# Nanobody substitutions against an Escherichia universal stress protein

Target, universal stress protein: MTYKNILVAVSNNDEDNTLLKKAYEMAKNFNAGLTAIHIDEGLSHLYPGVYSHFSEEMFDGLKNASDRRLVDRLKDFKNIRLRIEQGTIPETLLSLVQEEGFDLLICGHHHTFINRLMPAYRGLINKSAADLLIIPLSDE

Starting nanobody, numbered sequentially: EVQLVESGGGLVQAGGSLRLSCVASGITLGGLILAWYRQPPGNERDWVATIYDGIEVYADSVKGRFTVSRDNAKNTLYLQMNSLEPEDTATYYCWDPTNNIWGQGTLVTVSS

Co-folded model of the target and the binder:
């Protein structure tokens, strides 16, 4: 078996369905563990100049609804773990890959995501922390 | 010039309904996080509702009575307010946190 511990990065939107289906089939074929991860960057990272105007009630509501949507998306995939982590996409994702023994990271072809991830990942390629698989996603 | 303009406020008896509109110019609302806030007389602005990424969330005080929605073709954010109570009396503002733009507000008065 080539892979034992697979991590798939999801965006909590409809393109996740194609990505999850492919990651699930790969994990089954390798008899590997599969973890889906969503990095919640938080509104403070996206809107730092206006963060103080956001209410705690609004944040809690958005987080709860977002988490529920992701849980519902995963309901049809057996034996998949879900991780929701706070942080920035490049740093948080690559730290988890290194620290928790993932040997394959699966990401979708999302122009903004790839542009943010690849500069950080370039420094890790020569260390062979994990293989990176980028799946082209249809825009439909 | 970027502007948000609220309308639809007015005087209504308790139990009544109103629909507020927030029309944007100079920006496109689609894809943005957008919120309704309200400022009761003599008080600070309180969060009412937010729409973001297909998700709608509401303050506990308005759940089940208010509905936020967006019409991208009209570049307009809506707040449908049903079963209004005197405690809903406030100036209602729409807010675009991406550009940090607030509307001028529309006054809603709910009489008993």

All structures and outcomes here came from computational prediction, not from an assay.

## Pro97 to Gly

Once Pro97 to Gly was introduced in CDR3, the predicted interaction persisted essentially unaltered. Proline had rested against target Phe54, whereas glycine only grazed Phe54 and Val50, so the proline contact appeared dispensable. The starting design remained the incumbent, the best so far.

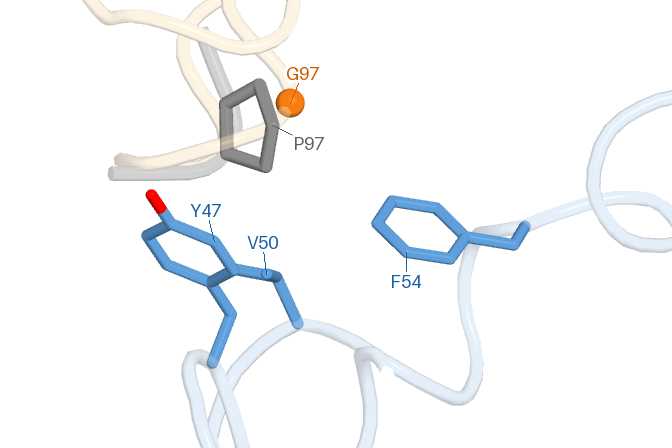
Pro97 to Gly near target Tyr47, Val50 and Phe54, with the old side chain gray, the new one orange and target residues blue. These views use one predicted model apiece and draw its polar contacts as dashes; the description keeps to bonds found in a majority of the models.

## Thr98 to Asn

The binder bearing Thr98 to Asn in CDR3 was predicted to perform like the incumbent. Both polar side chains merely brushed target Tyr47, and the substitution was dropped.

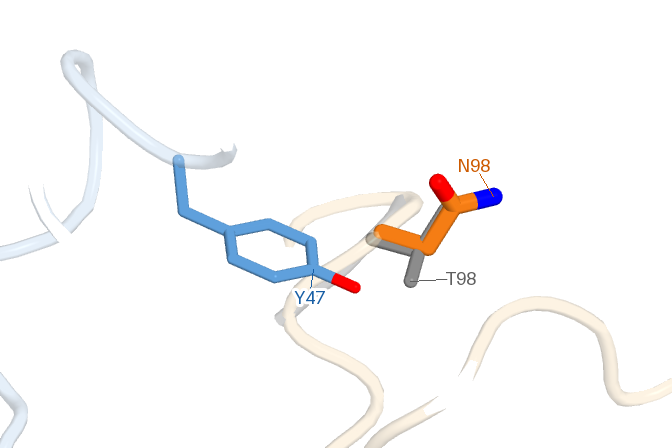
Thr98 to Asn beside target Tyr47.

## Thr50 to Arg

With Thr50 to Arg in CDR2, the predicted interface was far worse than the incumbent's. Threonine had packed against target Met58 and Leu62; the variant could not be placed reliably. A long, charged side chain probably did not suit that hydrophobic patch.

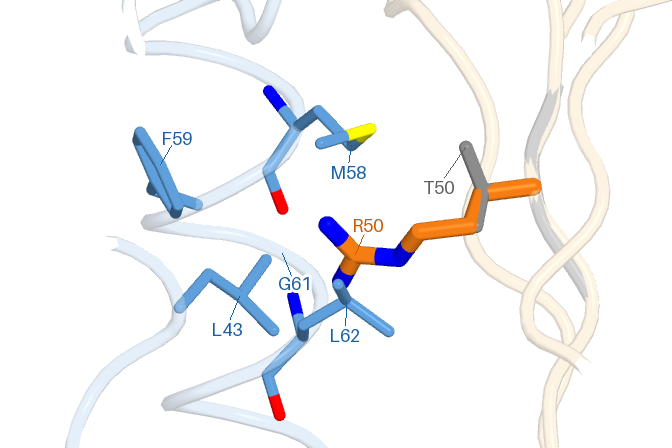
Thr50 to Arg, laid onto the earlier design's pose, near target Met58 and Leu62.

## Tyr58 to Asp and Thr98 to Val

The variant with Tyr58 to Asp and Thr98 to Val was expected to bind about as well as the incumbent. In CDR2, position 58 lost a marginal contact with target Glu57, while Val98 settled against target Tyr47. The added nonpolar contact brought the pair no net benefit, and neither was kept.

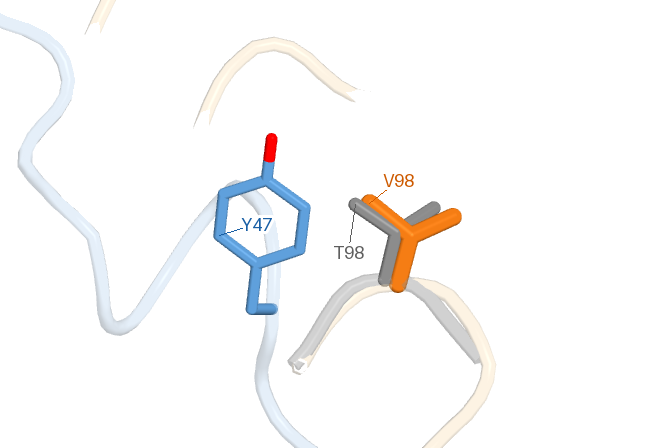
Thr98 to Val beside target Tyr47.

## Ala59 to Gly and Thr98 to Ser

Ala59 to Gly with Thr98 to Ser had no appreciable predicted effect. CDR2 position 59 still only skimmed target Glu57, and Ser98 gained a hydrogen bond to target Tyr47. Contacts at this apparent edge of the interface seemed to count for little, and the incumbent stood.

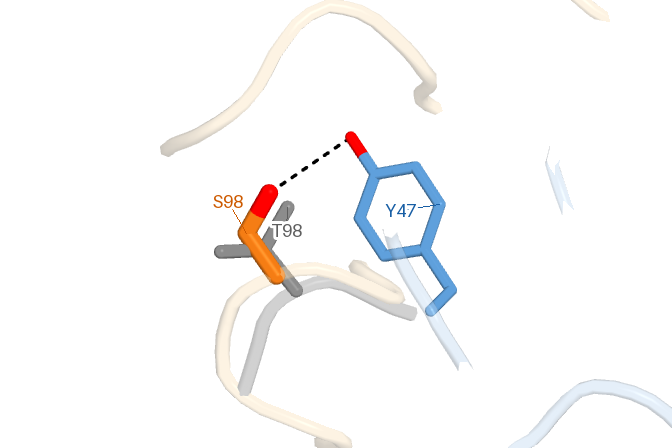
Thr98 to Ser beside target Tyr47.

## Asp53 to Glu and Tyr58 to Phe

Once Asp53 to Glu and Tyr58 to Phe were introduced in CDR2, modelled binding stayed about the same. Glu53 kept the backbone hydrogen bond to target Arg69 but lost the salt bridge, suggesting that this charge pair was not essential. Phe58 made no consistent contact. Neither was retained.

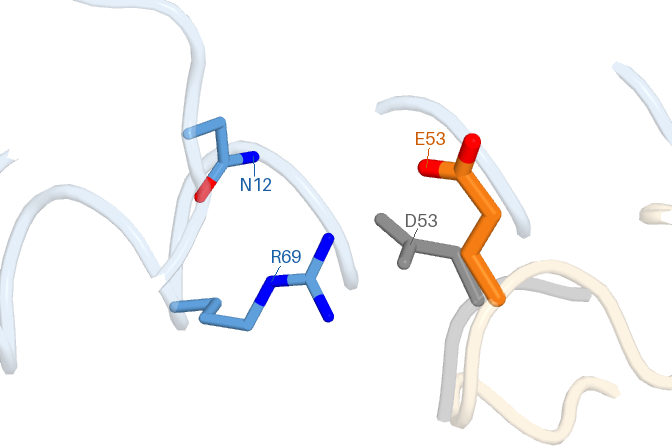
Asp53 to Glu near target Asn12 and Arg69.

## Ile33 to Arg and Ile55 to His

The binder bearing Ile33 to Arg and Ile55 to His was predicted to underperform the incumbent badly. Ile33 in CDR1 had lain against target Leu43 and Tyr47, and Ile55 in CDR2 against the target helix at Ala65, Ser66 and Arg69. No reliable binding arrangement remained. Both substitutions put polar groups into packed positions, so either could have been responsible.

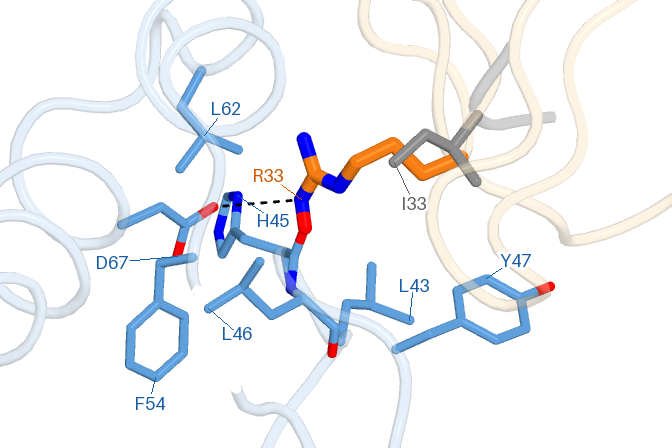
Ile33 to Arg near target Leu43, Leu46 and Tyr47.

## Ile55 to Asn

With Ile55 to Asn alone, the predicted interface was much poorer than the incumbent's. Again the model found no dependable pose. The smaller, polar amide presumably could not replace isoleucine's hydrocarbon surface against target Ala65, Ser66 and Arg69.

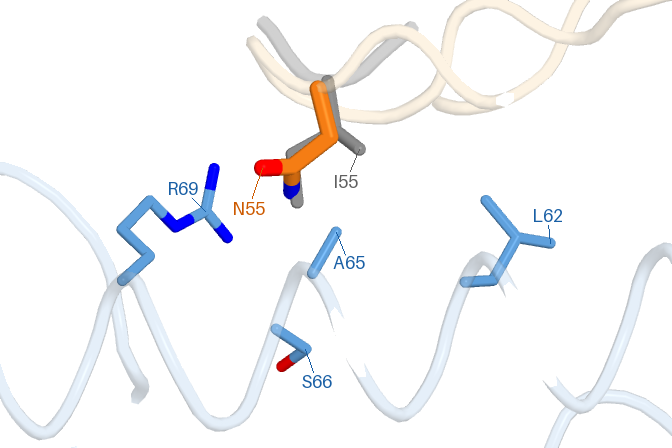
Ile55 to Asn near target Leu62, Ala65, Ser66 and Arg69.

## Pro97 to Ile

The Pro97 to Ile variant was expected to bind more tightly than the incumbent. Ile97 exchanged proline's contact with target Phe54 for packing on Tyr51 and Met58, and its backbone hydrogen-bonded to Tyr51. Nearby contacts shifted, with binder Arg45 and Trp47 meeting target His53 and Ser55, respectively.

Replacing proline frees a backbone NH, but glycine had done that without benefit, so the branched hydrophobic side chain probably mattered. This design became the incumbent.

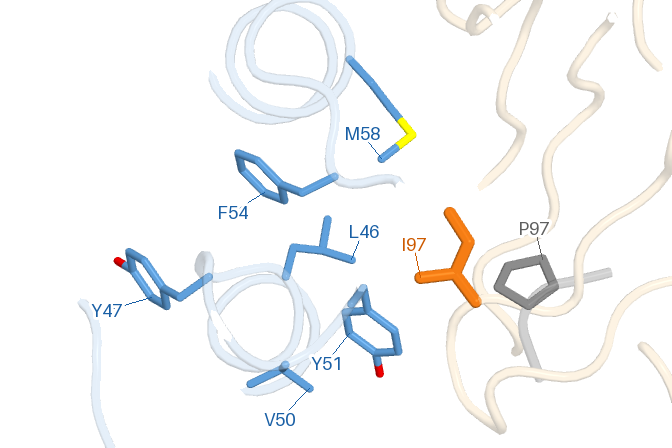
Pro97 to Ile near target Tyr51, Phe54 and Met58.

## Ile55 to Val and Trp95 to Phe

Ile55 to Val with Trp95 to Phe was strongly unfavorable in the prediction. The incumbent's Ile55 had covered target Ala65, Ser66 and Arg69, and its CDR3 Trp95 had packed on target Tyr51 and His53. The variant had no trustworthy pose. Both replacements were smaller and may have left gaps, though their effects could not be separated.

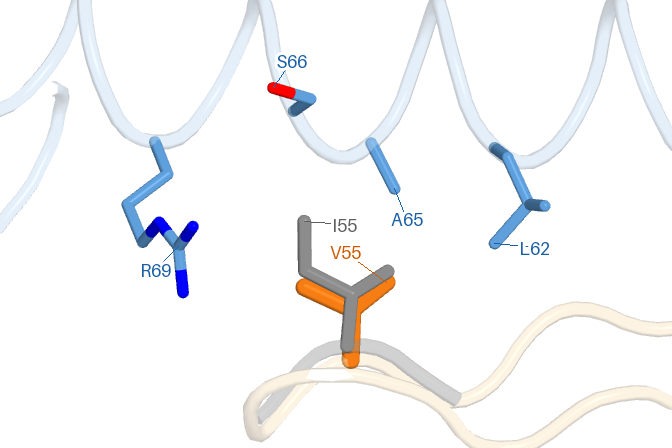
Ile55 to Val near target Ala65, Ser66 and Arg69.

## Thr50 to Leu and Gly54 to Ala

Once Thr50 to Leu and Gly54 to Ala were introduced, the predicted interaction weakened sharply. No convincing complex emerged, and the incumbent stood. Leucine may have been too bulky against target Met58 and Leu62. Alternatively, the CDR2 turn may have needed the backbone freedom of Gly54, which had only grazed target Arg69.

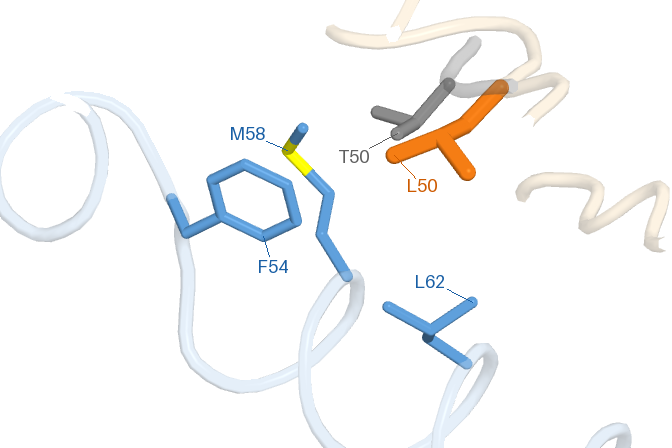
Thr50 to Leu near target Phe54, Met58 and Leu62.

## Asp53 to Arg and Ile55 to Leu

The binder bearing Asp53 to Arg and Ile55 to Leu was predicted to outperform the incumbent. Arg53 gave up the salt bridge to target Arg69 but kept the backbone hydrogen bond. Its long, positive side chain formed a salt bridge with target Asp40 and a hydrogen bond to the backbone of target Ser11. Binder Tyr52 also came to pack on Asp40, while Leu55 preserved isoleucine's helix contacts.

The new polar network offered a plausible explanation, although neither substitution was tested alone. Both were carried forward.

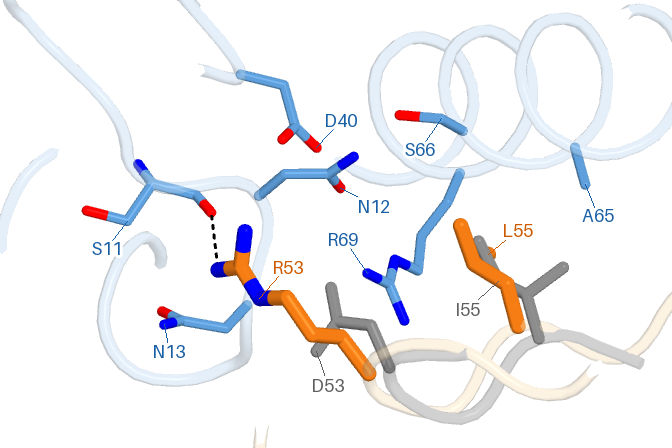
Asp53 to Arg and Ile55 to Leu near target Ser11, Asp40, Ala65, Ser66 and Arg69.

## Arg53 to Tyr and Ile97 to Leu

With Arg53 to Tyr and Ile97 to Leu, the predicted interface fell far below the incumbent's. Neutral Tyr53 lost the links to target Asp40 and Ser11. Leu97 stayed on target Met58 but traded Tyr51 for Phe54 and a backbone hydrogen bond to Tyr47, and binder Trp95 also left Tyr51. Either disruption could have been costly, and both substitutions were discarded.

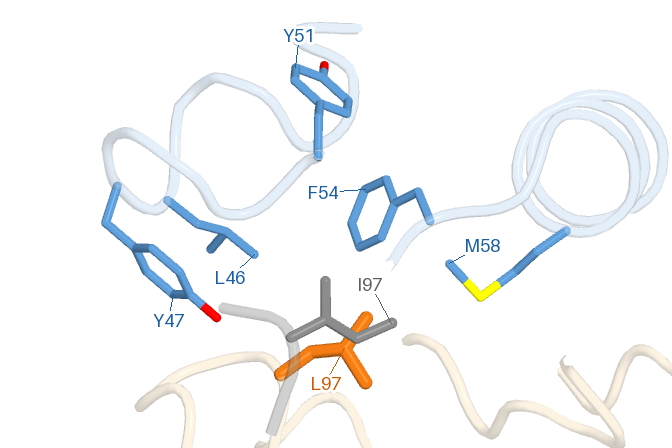
Ile97 to Leu near target Tyr47, Tyr51, Phe54 and Met58.

## Tyr52 to Asp and Leu55 to Val

The variant with Tyr52 to Asp and Leu55 to Val was expected to bind much less tightly than the incumbent. In CDR2, Tyr52 had hydrogen-bonded to target Asp40 and packed on Asp40 and Leu43. Asp52 only brushed target Leu62, and its charge may have been repelled by Asp40. The shorter Val55 held target Arg69 but lost Ala65 and Ser66. The pair was dropped.

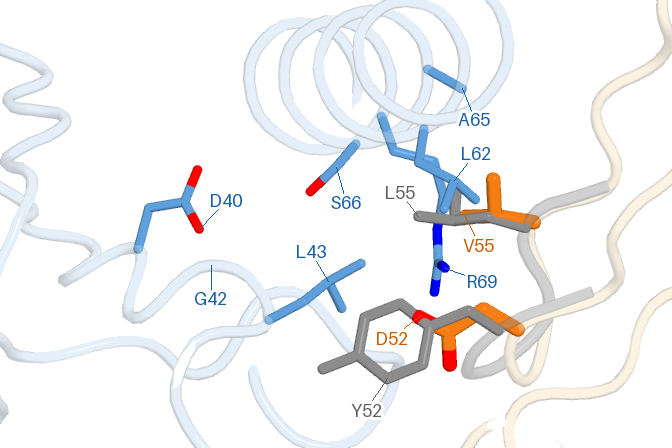
Tyr52 to Asp and Leu55 to Val near target Asp40, Leu43, Ala65, Ser66 and Arg69.

## Thr50 to Val and Ile97 to Val

Thr50 to Val with Ile97 to Val was favorable in the prediction. Val50 retained contact with target Met58 and Leu62, keeping threonine's shape while replacing its hydroxyl with a methyl, which plausibly suited the nonpolar patch. Val97 moved from target Tyr51 and Met58 to Leu46. Binder Tyr37 now met Met58, Leu55 reached Leu62, and Trp47 hydrogen-bonded to target Glu57, although binder Asp60 lost its backbone bond there. Credit could not be divided, and the pair formed the new incumbent.

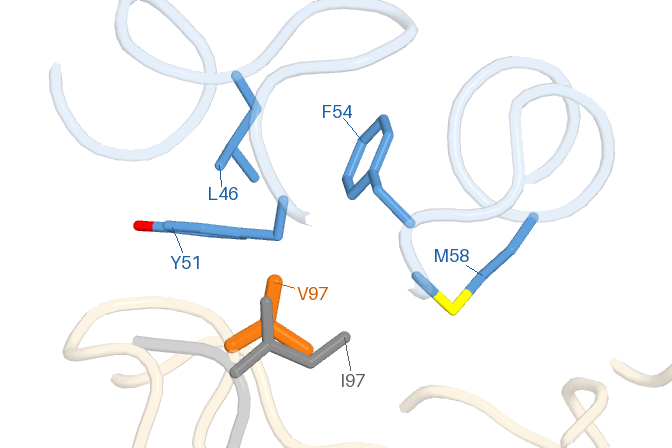
Ile97 to Val near target Leu46, Tyr51, Phe54 and Met58.

## Tyr52 to Phe and Arg53 to Asn

Once Tyr52 to Phe and Arg53 to Asn were introduced, the predicted interaction weakened. Phe52 still packed on target Leu43 and Leu62 but had no hydroxyl for Asp40. Asn53 bonded to the backbone of target Asn12 instead of Ser11 and lost the salt bridge. Releasing Asp40 from both partners was the likely cost, and the incumbent stood.

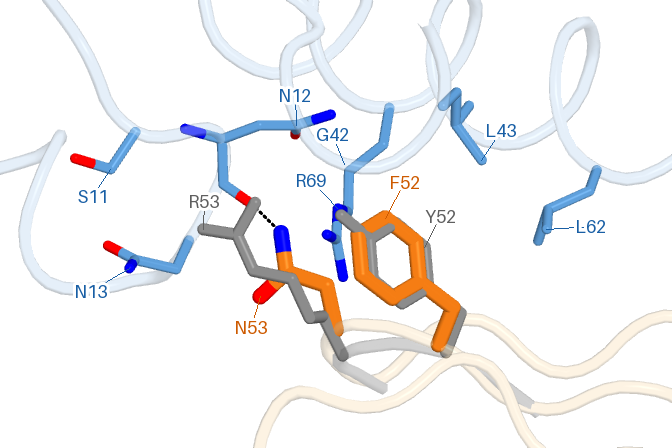
Tyr52 to Phe and Arg53 to Asn near target Ser11, Asn12, Leu43 and Leu62.

## Val57 to Leu

The binder bearing Val57 to Leu in CDR2 was predicted to underperform the incumbent by a wide margin. Leucine still contacted target Gly61 and Leu62, but binder Arg53 lost its salt bridge to Asp40, Leu55 left Leu62, and Trp47 left target Ser55. The extra bulk probably displaced the binder from the helix, and valine was retained.

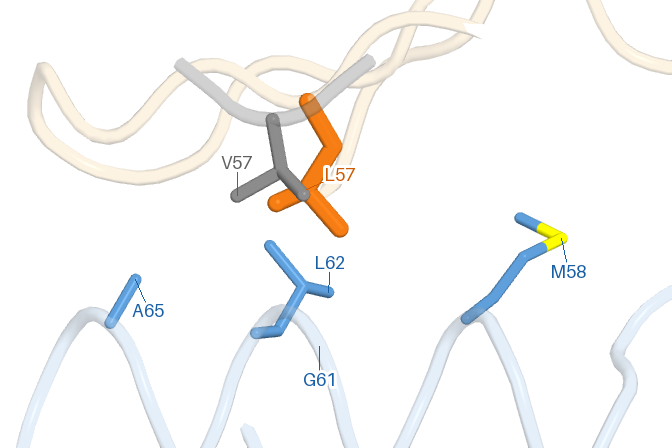
Val57 to Leu near target Met58, Gly61, Leu62 and Ala65.

## The resulting design and the target's preferences

The best design carried Thr50 to Val, Asp53 to Arg, Ile55 to Leu and Pro97 to Val. It was predicted to bind far better than the starting nanobody, with a confidently modelled interface.

Final sequence: EVQLVESGGGLVQAGGSLRLSCVASGITLGGLILAWYRQPPGNERDWVAVIYRGLEVYADSVKGRFTVSRDNAKNTLYLQMNSLEPEDTATYYCWDVTNNIWGQGTLVTVSS

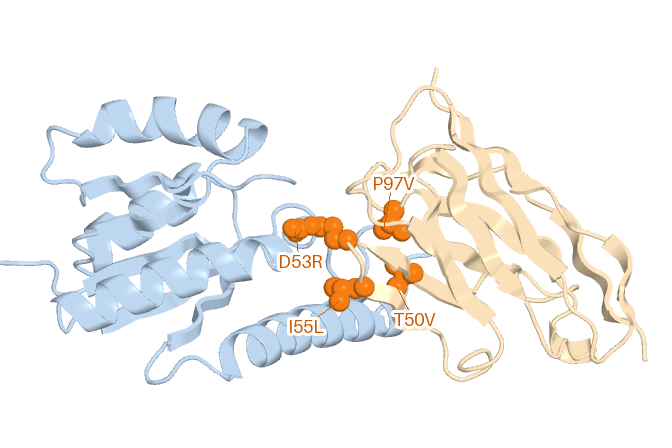
The whole final complex, with the target pale blue, the binder pale orange and side chains that differ from the start as orange spheres.

The predictions favored closely sized aliphatic residues along the target helix from Met58 to Arg69: valine at binder positions 50 and 57, and leucine or isoleucine at 55. Beside the helix, they favored binder Tyr52 and Arg53 engaging target Asp40 together.

On the target loop from Leu46 to Ser55, they favored isoleucine or valine at binder position 97, alongside the existing Ile33, Trp95 and framework Tyr37, Arg45 and Trp47. Those supporting residues were never varied alone. Substitutions at binder positions 58, 59 and 98 made little difference.

The predictions argued against arginine at 50, asparagine at 55 and leucine at 57. With less certainty, because the substitutions came in pairs, they also disfavored charge at 33, smaller residues at 55 or 95, leucine at 50 or 97, replacing Gly54, and giving up the contacts to target Asp40.